# Nanobody variants against a bacterial MPN domain-containing protein

Target sequence: MRLHKLKASESTGTYLVDSPVTETDILLMARQLANLRLRRGRALTSPKEVFSHLQALLADHKHEVFALLLLDSRHRVIAFQELFRGTLDGASVYPREVVKIALEYNAAAMILVHNHPSGDPEPSQADRTLTTKLQEALNLVGVRTLDHIVVGHEGCVSLAELGYL

Starting nanobody (VHH): QVQLVESGGGLVQPGGSLRLSCAASGFTFKGYLMIWVRQAPGKGPEWIAYISSTVSYNRDDSTKGRFTISRDNAKNTLYLQMTSLKPEDTALYYCARRDWEDYKKLYRGPGTQVTVSS

This is the structural model for those sequences.
């Protein structure tokens, strides 16, 4: 297991450190563990199962980051793929690229993810429009869009739970 | 079975206050985003506010600053604190949640009537 400054111990779920760690090191370790936990191979049954992991991965970014959580036919996570960093405005996320990634990973479904650098996870109208556009493109190739999750500093919001899908 | 039961409605004078409650059972309450919806006579449903596990939002400009959504996860209860009530707030108020697998399916309670009149 390749974690920043962490070495897995003999007890499952525990780790040892080889040297002193800083606050930055701890945050990096948390992000590495969040990424590994996303890929543990269990089926997702609700969006809340990934909120803490997505916060660990995305909440500290100073830019908008748009990412894909790729799923198999049993809704198990097969990859987390960052697609874009910068100002997100619909024109910066191309359906062709999203579809290409879905096919490359042989995904059956996906969850769209992005953060708001402001920390406010309320979905914007632009977020809703982008979601519809990507959902239409993915439907044409048989990939189901399960959700779009907006990540903020103190929590996440699921567009599916709001009825926007 | 998902069950949502609202209470706290009633007749109140303009300018008054009410606190609505929604008792939840049959699901892991703290894991779901919850919403308050109202429906006035002759109008369609109006989505007022939502609260996730940690953050809350008011969606309707007409209630901005007067209504506050909150939850107590230990008691499996959702709240709507209403102040400065106006006759146009008269409606049936109900709480709801959606299902992740079928987001068109809305689980709601029977509602509690709020009537604002002199």
């Amino acid at each position: 297991m390749r974690l920043h400054k962490l070495k897995a111990s003999e007890s499952t779920g525990t780790y040892l450190v080889d040297s002193p760690v800083t606050e930055t090191d701890i945050l990096l370790m948390a992000r590495q563990l969040a990424n590994l936990r996303l890929r543990r191979g269990r089926a997702l049954t609700s969006p809340k199962e990934v909120f803490s992991h997505l916060q660990a991965l995305l909440a500290d970014h100073k830019h908008e980051v748009f990412a894909l959580l790729l799923l198999d036919s049993r809704h198990r996570v097969i990859a987390f793929q960052e697609l874009f960093r910068g100002t997100l405005d619909g024109a910066s996320v191309y359906p062709r690229e999203v579809v290409k990634i879905a096919l490359e990973y042989n995904a059956a479904a996906m969850i769209l993810v992005h953060n708001h650098p402001s920390g406010d996870p309320e979905p914007s109208q632009a977020d809703r429009t982008l979601t519809t556009k990507l959902q239409e493109a993915l439907n044409l190739v048989g990939v189901r869009t399960l959700d779009h999750i907006v990540v903020g500093h103190e929590g996440c919001v699921s567009l599916a739970e709001l009825g926007y899908l | 079975q998902v069950q949502l039961v609202e209470s706290g409605g009633g007749l109140v004078q303009p300018g008054g206050s009410l606190r609505l409650s929604c008792a939840a059972s049959g699901f892991t309450f703290k894991g779901y985003l919850m919403i308050w919806v109202r429906q006035a006579p002759g109008k369609g449903p109006e989505w007022i506010a939502y609260i996730s596990s940690t953050v809350s939002y008011n969606r309707d400009d007409s209630t901005k600053g007067r209504f506050t959504i909150s939850r107590d996860n230990a008691k499996n209860t959702l709240y709507l604190q209403m102040t400065s009530l106006k006759p146009e707030d008269t409606a049936l108020y109900y709480c709801a949640r959606r299902d992740w697998e079928d987001y068109k399916k809305l689980y709601r309670g029977p509602g509690t009537q709020v009537t604002v009149s002199s």

The site on this MPN domain-containing protein includes the target's L44–K48 stretch, a patch around L146 and D147, the acidic loop residues D120 and E122, and the C-terminal segment E154–L165. The binder meets it with all three CDRs and framework residue W47. Numbering is sequential along each chain and follows no antibody scheme.

All structures and changes in binding described here are computed, and none has been checked by measurement. Each step mutates the binder and is compared with the working design, the best variant up to that point.

## CDR2 and the target's C-terminal segment

Step 1 is T54->I. In CDR2, T54 hydrogen-bonds to the backbone of target E154. Per the model, the mutation probably lowers affinity, so T54 stays. The variant has no reliable pose, but isoleucine lacks a hydroxyl, and losing that hydrogen bond is a plausible cause.

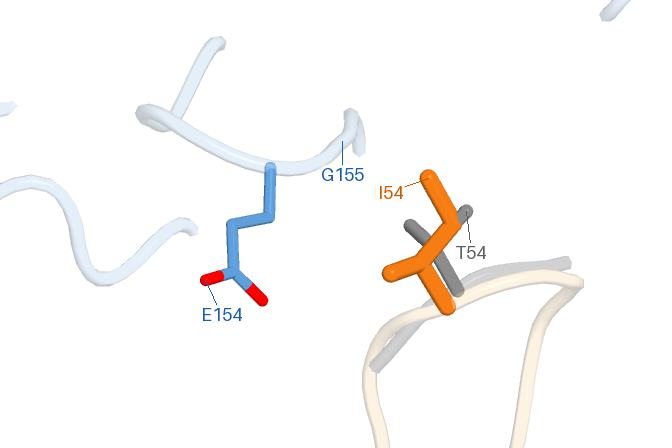
T54->I beside target E154 and G155, with the old side chain in gray, the new one in orange and target residues in blue. Throughout, dashed lines are the polar contacts of just the one model drawn; the text counts only contacts that most of the models share.

Step 2 is R59->F, at a CDR2 arginine that hydrogen-bonds to target Y164. The change seems to hurt predicted binding and is dropped. The model cannot place this variant with confidence. A rigid aromatic ring may be hard to accommodate here, quite apart from any effect of the missing bond.

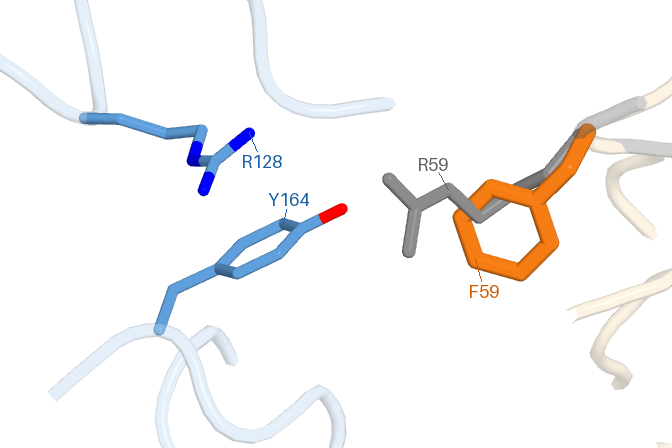
R59->F laid onto the earlier design's pose, near target R128 and Y164.

Step 3 is Y57->R + Y103->S. Y57 in CDR2 lies against target D120 and E122, hydrogen-bonding to the former and to the backbone of the latter. Y103 in CDR3 rests on target A160 and L165. With both mutations made, the binder is predicted to bind far better, and this becomes the working design.

R57 forms a salt bridge with target D120, while S103 keeps the contact with target A160 and hydrogen-bonds to the backbone of L165. A positive charge likely suits the acidic loop, and a small polar residue the end of the target chain, though their contributions cannot be separated.

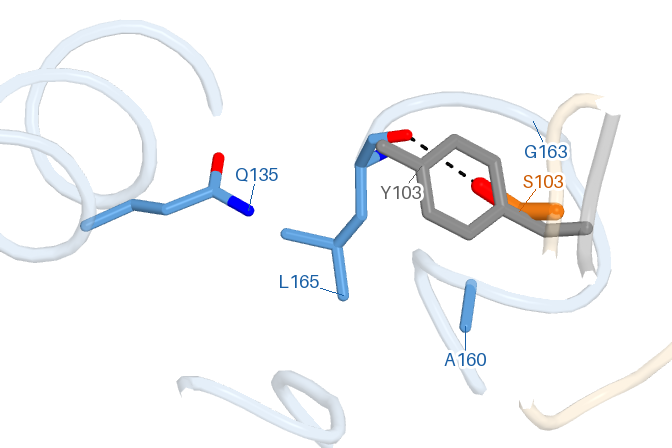
Y103->S with target Q135, A160, G163 and L165.

## The CDR3 contact patch and CDR1

Step 4 is L33->I + W100->Y. L33 in CDR1 sits against target E161 and L162, and its backbone hydrogen-bonds to E161. W100 in CDR3 nestles among target L44–P47, I111, L146 and D147, with a hydrogen bond to D147. The variant is expected to bind far less tightly than the working design and is set aside. No dependable pose emerges. Tyrosine may fill the tryptophan's space poorly, isoleucine's branch near the backbone may disturb packing, or both.

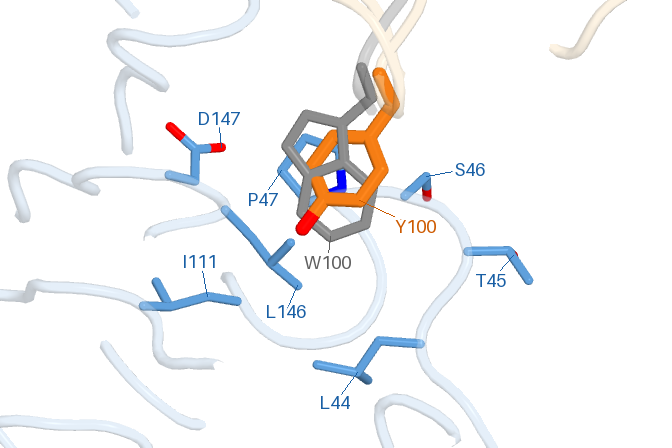
W100->Y among target L44–P47, I111, L146 and D147.

Step 5 is W100->H, changing only that tryptophan, with its broad packing and its bond to target D147. The prediction: likely a far poorer binder than the working design, which keeps W100. The variant's placement is uncertain. Histidine can also donate a hydrogen bond, so the result suggests that the size and reach of the indole ring matter.

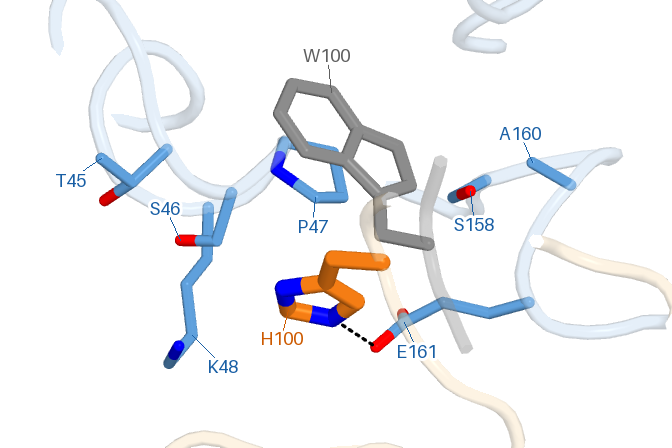
W100->H with target T45–K48, S158, A160 and E161.

Step 6 is L33->Y + E101->I. L33 touches target E161 and L162, and E101 in CDR3 hydrogen-bonds through its backbone to target R144. Per the model, the pair probably lowers affinity sharply, and neither is kept. There is no trustworthy structure to explain it. Tyrosine could crowd the leucine's site, or isoleucine could alter the CDR3 loop.

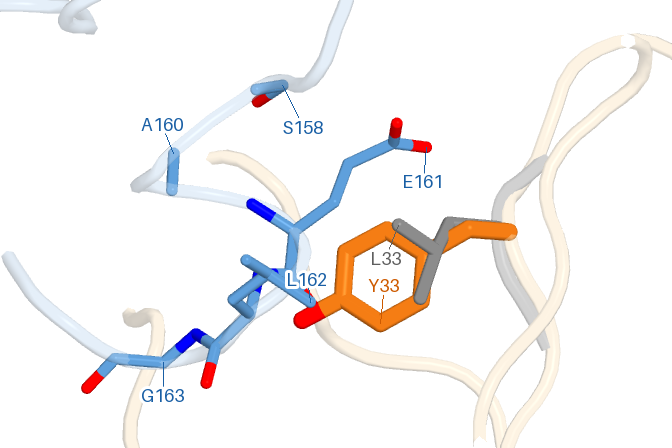
L33->Y laid onto the earlier design's pose, with target S158 and A160–G163.

## Polar contacts of CDR2 and CDR3

Step 7 is R59->V. In the working design, R59 has a salt bridge with target E122 as well as its hydrogen bond to Y164. The change seems to do little to predicted binding, and R59 stays. V59 makes no consistent contact with the target. The arginine's interactions therefore appear dispensable, which points to phenylalanine itself as the trouble in step 2.

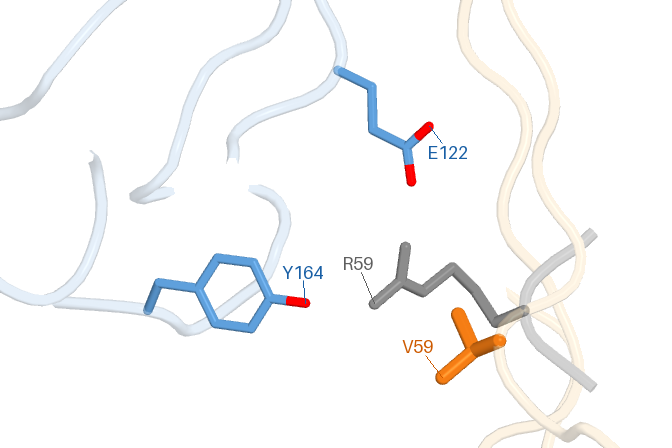
R59->V near target E122 and Y164.

Step 8 is E101->N, at the residue whose backbone bonds to target R144. If this mutation is made, the binder is expected to bind about equally well, and the working design is unchanged. N101 makes the same bond, presumably because a main-chain contact does not require the glutamate's charge.

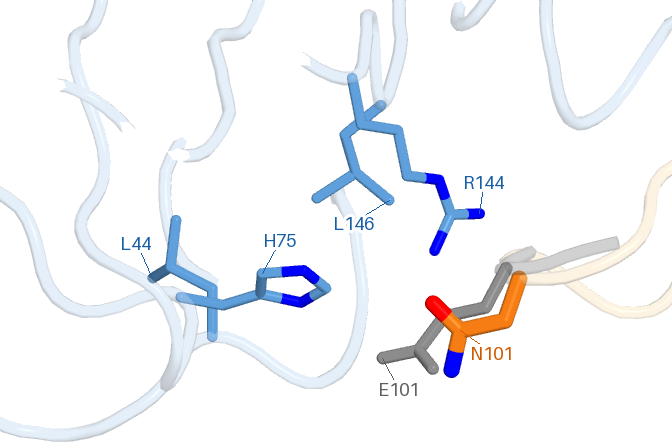
E101->N with target L44, H75, R144 and L146.

Step 9 is S103->M. The serine touches target A160 and hydrogen-bonds to the backbone of L165. By prediction, the variant should bind less tightly than the working design, so S103 remains. M103 lies against target A160 and G163 but lacks the hydrogen bond, and the nonpolar contact apparently does not make up for it.

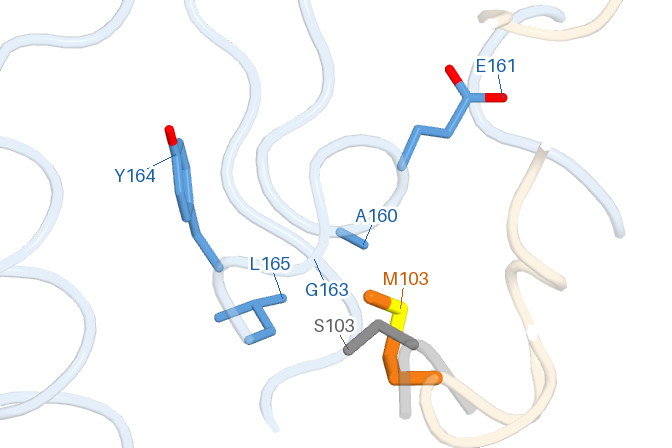
S103->M beside target A160, E161 and G163–L165.

## CDR1 and its neighbours around target K48 and E161

Step 10 is G31->R + Y50->T. G31 in CDR1 only grazes target K48 and E161. Y50 in CDR2 hydrogen-bonds to target E122 and leans on L162. The computed result: likely a much poorer binder than the working design, and both mutations are discarded. Without a reliable pose, the cause is open. Arginine may be repelled by target K48, and threonine is probably too short to replace the tyrosine's contacts.

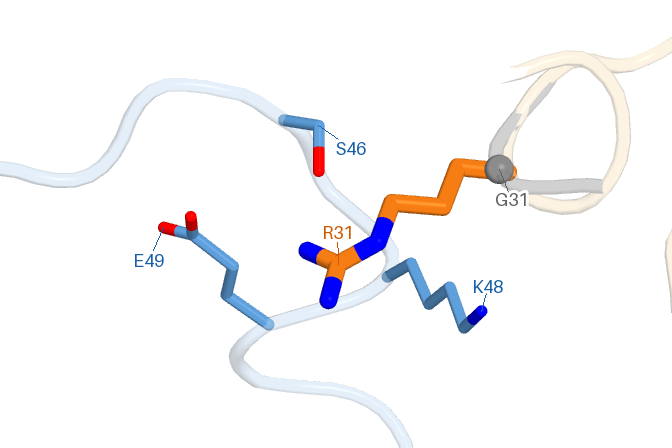
G31->R laid onto the earlier design's pose, near target S46, K48 and E49.

Step 11 is K30->S + G31->D. Both CDR1 residues have only marginal contact with target K48, as G31 does with target E161. Per the model, the pair probably boosts affinity, and it enters the working design. S30 still only brushes target K48, but D31 now rests against it, and binder Y32 gains a contact with target S46. Removing a positive charge and adding a negative one likely makes CDR1 a better partner for that lysine, although neither mutation is tested alone.

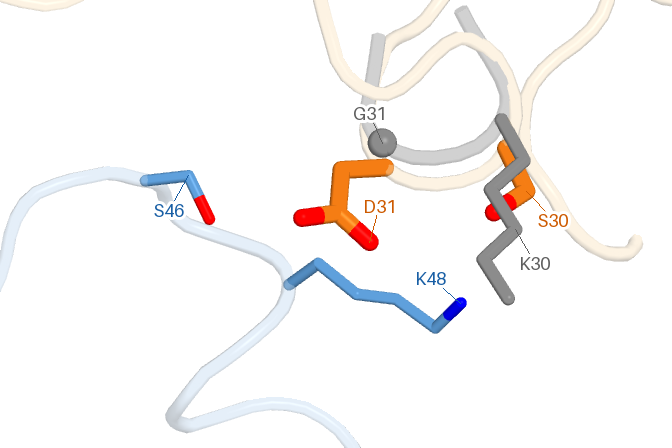
K30->S + G31->D with target S46 and K48.

Step 12 is L33->K + R98->S. L33 contacts target E161 and L162, while R98 in CDR3 lies along target E161 and G163. The change seems to hurt predicted binding badly and is not carried forward. The model settles on no clear pose. Lysine might pair with target E161 in principle, but putting a charge in the leucine's place may be costly, and serine probably loses the arginine's packing.

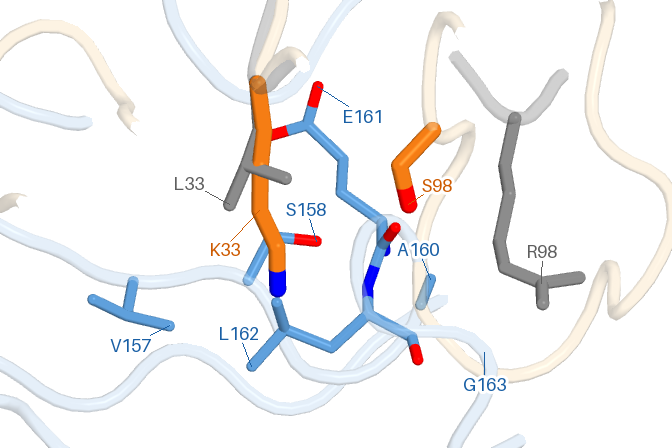
L33->K + R98->S laid onto the earlier design's pose, with target V157, S158 and A160–G163.

Step 13 is Y32->Q + E101->D. Y32 sits against target S46. E101 now hydrogen-bonds to target H75 in addition to its backbone bond to R144. With these mutations, the binder is predicted to bind worse, so the working design stands.

Q32 scarcely reaches target E161, D101 only skims target R144 and L146, and binder T54 loses its bond to the target's E154 backbone. The smaller side chains may let the binder shift, but the loss cannot be assigned to either one.

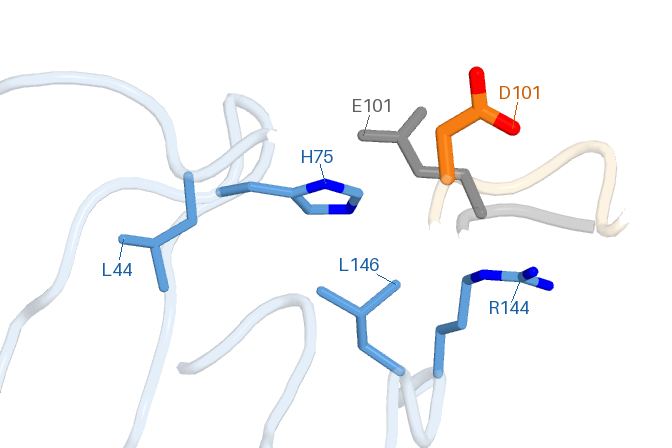
E101->D with target L44, H75, R144 and L146.

## CDR2 and CDR3 across the site

Step 14 is R57->N + W100->M. R57 now forms salt bridges with both target D120 and E154, and W100 occupies its usual place between target L44–P47, I111, L146 and D147. The variant is expected to bind much less tightly than the working design and is dropped.

N57 touches and hydrogen-bonds to target E122, while M100 contacts only target P47 and E161. Binder Y32 also loses target S46, and binder E101 loses its bond to target R144. The missing salt bridges and the reduced packing could both contribute.

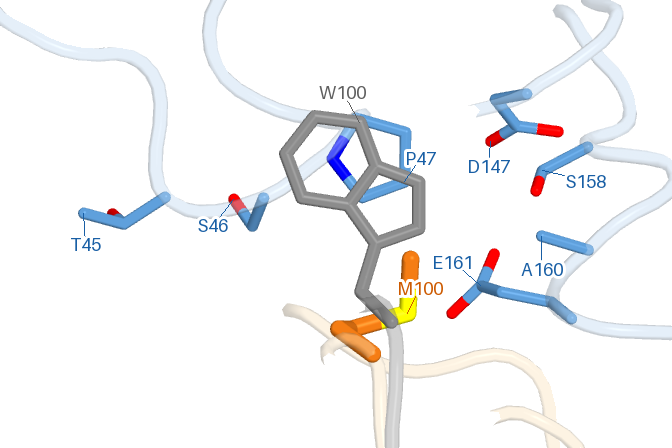
W100->M with target T45–P47, D147, S158, A160 and E161.

Step 15 is S53->D, at a CDR2 serine that lies against target K48. The prediction: likely a better binder than the working design, which it replaces. D53 forms a salt bridge with that lysine, and binder V55 gains contacts with target G155 and V157. This single mutation supports the inference that negative charge facing target K48 helps, perhaps also by seating CDR2 more closely.

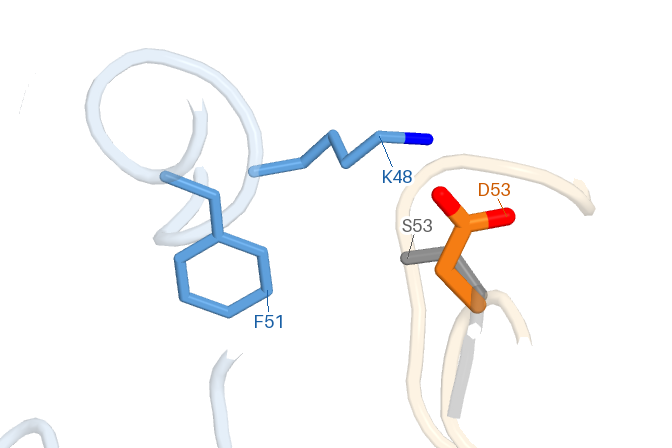
S53->D beside target K48 and F51.

Step 16 is Y50->F + S103->M. Y50 hydrogen-bonds to target E122 and rests on V157 and L162. S103 touches target A160 and bonds to the L165 backbone. Per the model, the pair probably lowers affinity by a large margin, and it is rejected.

F50 keeps the ring's packing, M103 spreads over target A160 and G163–L165, and binder R57 gains packing and a salt bridge with target E122. Both hydroxyls and their hydrogen bonds are gone, however, which seems to outweigh the added contacts. The drop exceeds that for S103->M alone, hinting that the Y50 hydroxyl matters, though step 9 uses an earlier working design.

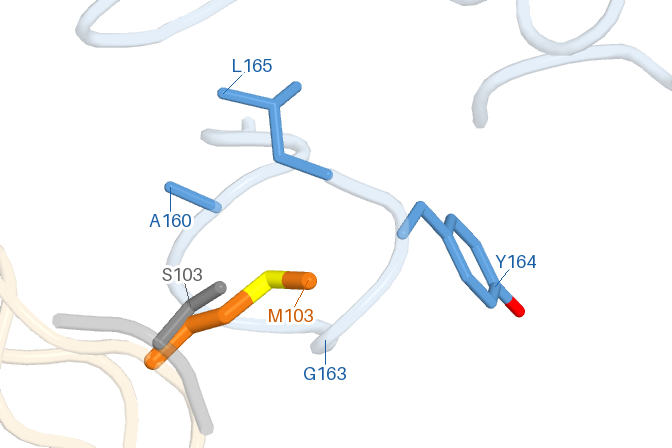
S103->M with target A160 and G163–L165.

## The aromatic residues at target S46

Step 17 is Y32->E + W100->F. Both residues touch target S46, and W100 also spans the rest of L44–P47, I111, L146 and its hydrogen-bond partner D147. The change seems to hurt predicted binding severely, and neither mutation is kept.

E32 brings a negative charge close to target E161. F100 still meets target L44–P47 but no longer I111, L146 or D147, and binder E101 loses its bond to target H75. Charge repulsion and a smaller ring with no hydrogen-bond donor are both plausible causes.

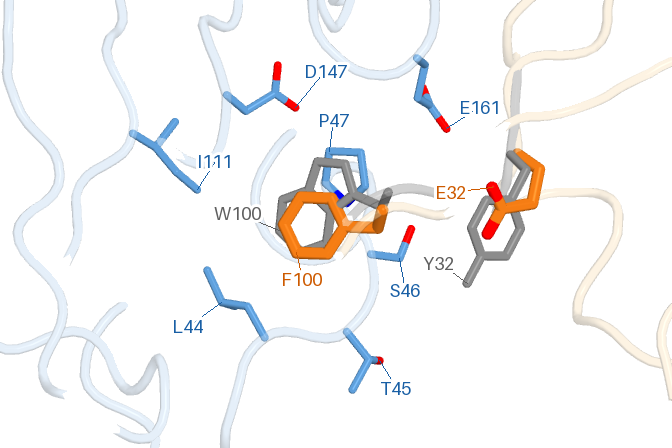
Y32->E + W100->F with target L44–P47, I111, D147 and E161.

## The whole interface

The best design in the series carries K30->S + G31->D + S53->D + Y57->R + Y103->S. It is predicted to bind far better than the starting nanobody, and its interface is modelled with confidence.

Final sequence: QVQLVESGGGLVQPGGSLRLSCAASGFTFSDYLMIWVRQAPGKGPEWIAYISDTVSRNRDDSTKGRFTISRDNAKNTLYLQMTSLKPEDTALYYCARRDWEDSKKLYRGPGTQVTVSS

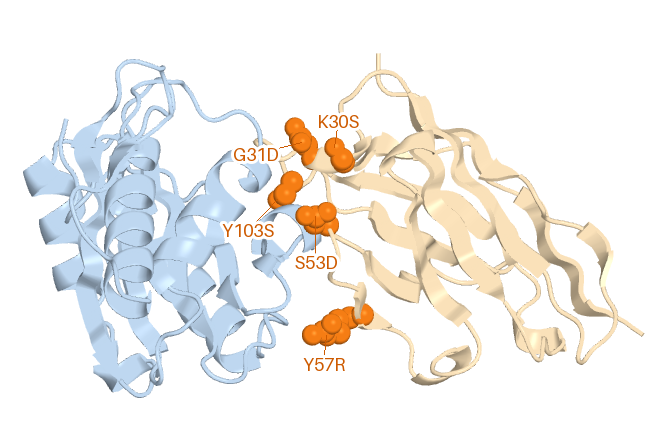
The final complex, with the target in pale blue, the binder in pale orange and the side chains that differ from the start as orange spheres.

The predictions favor tryptophan at binder position 100, where it packs broadly and hydrogen-bonds to target D147. Every variant lacking it ranks far lower, although only histidine is tested alone. Around it they favor complementary charges: arginine at 57 for target D120 and E154, and aspartate at 53 for target K48, with the binder's S30 and D31 pair near the same lysine.

They also favor hydroxyl-bearing residues at binder positions 54 and 103, which bond to the target backbone, and probably tyrosine at 50. Binder Y32, L33 and R98 look worth keeping, though the evidence comes only from paired mutations. There is more freedom at position 59, which accepts valine, and at 101, which accepts asparagine, at least in the design where they are tested.

The predictions argue against smaller residues at binder position 100, isoleucine at 54, phenylalanine at 59 and methionine at 103. More tentatively, they disfavor positive charge near target K48 and an acidic residue at binder position 32, next to target E161.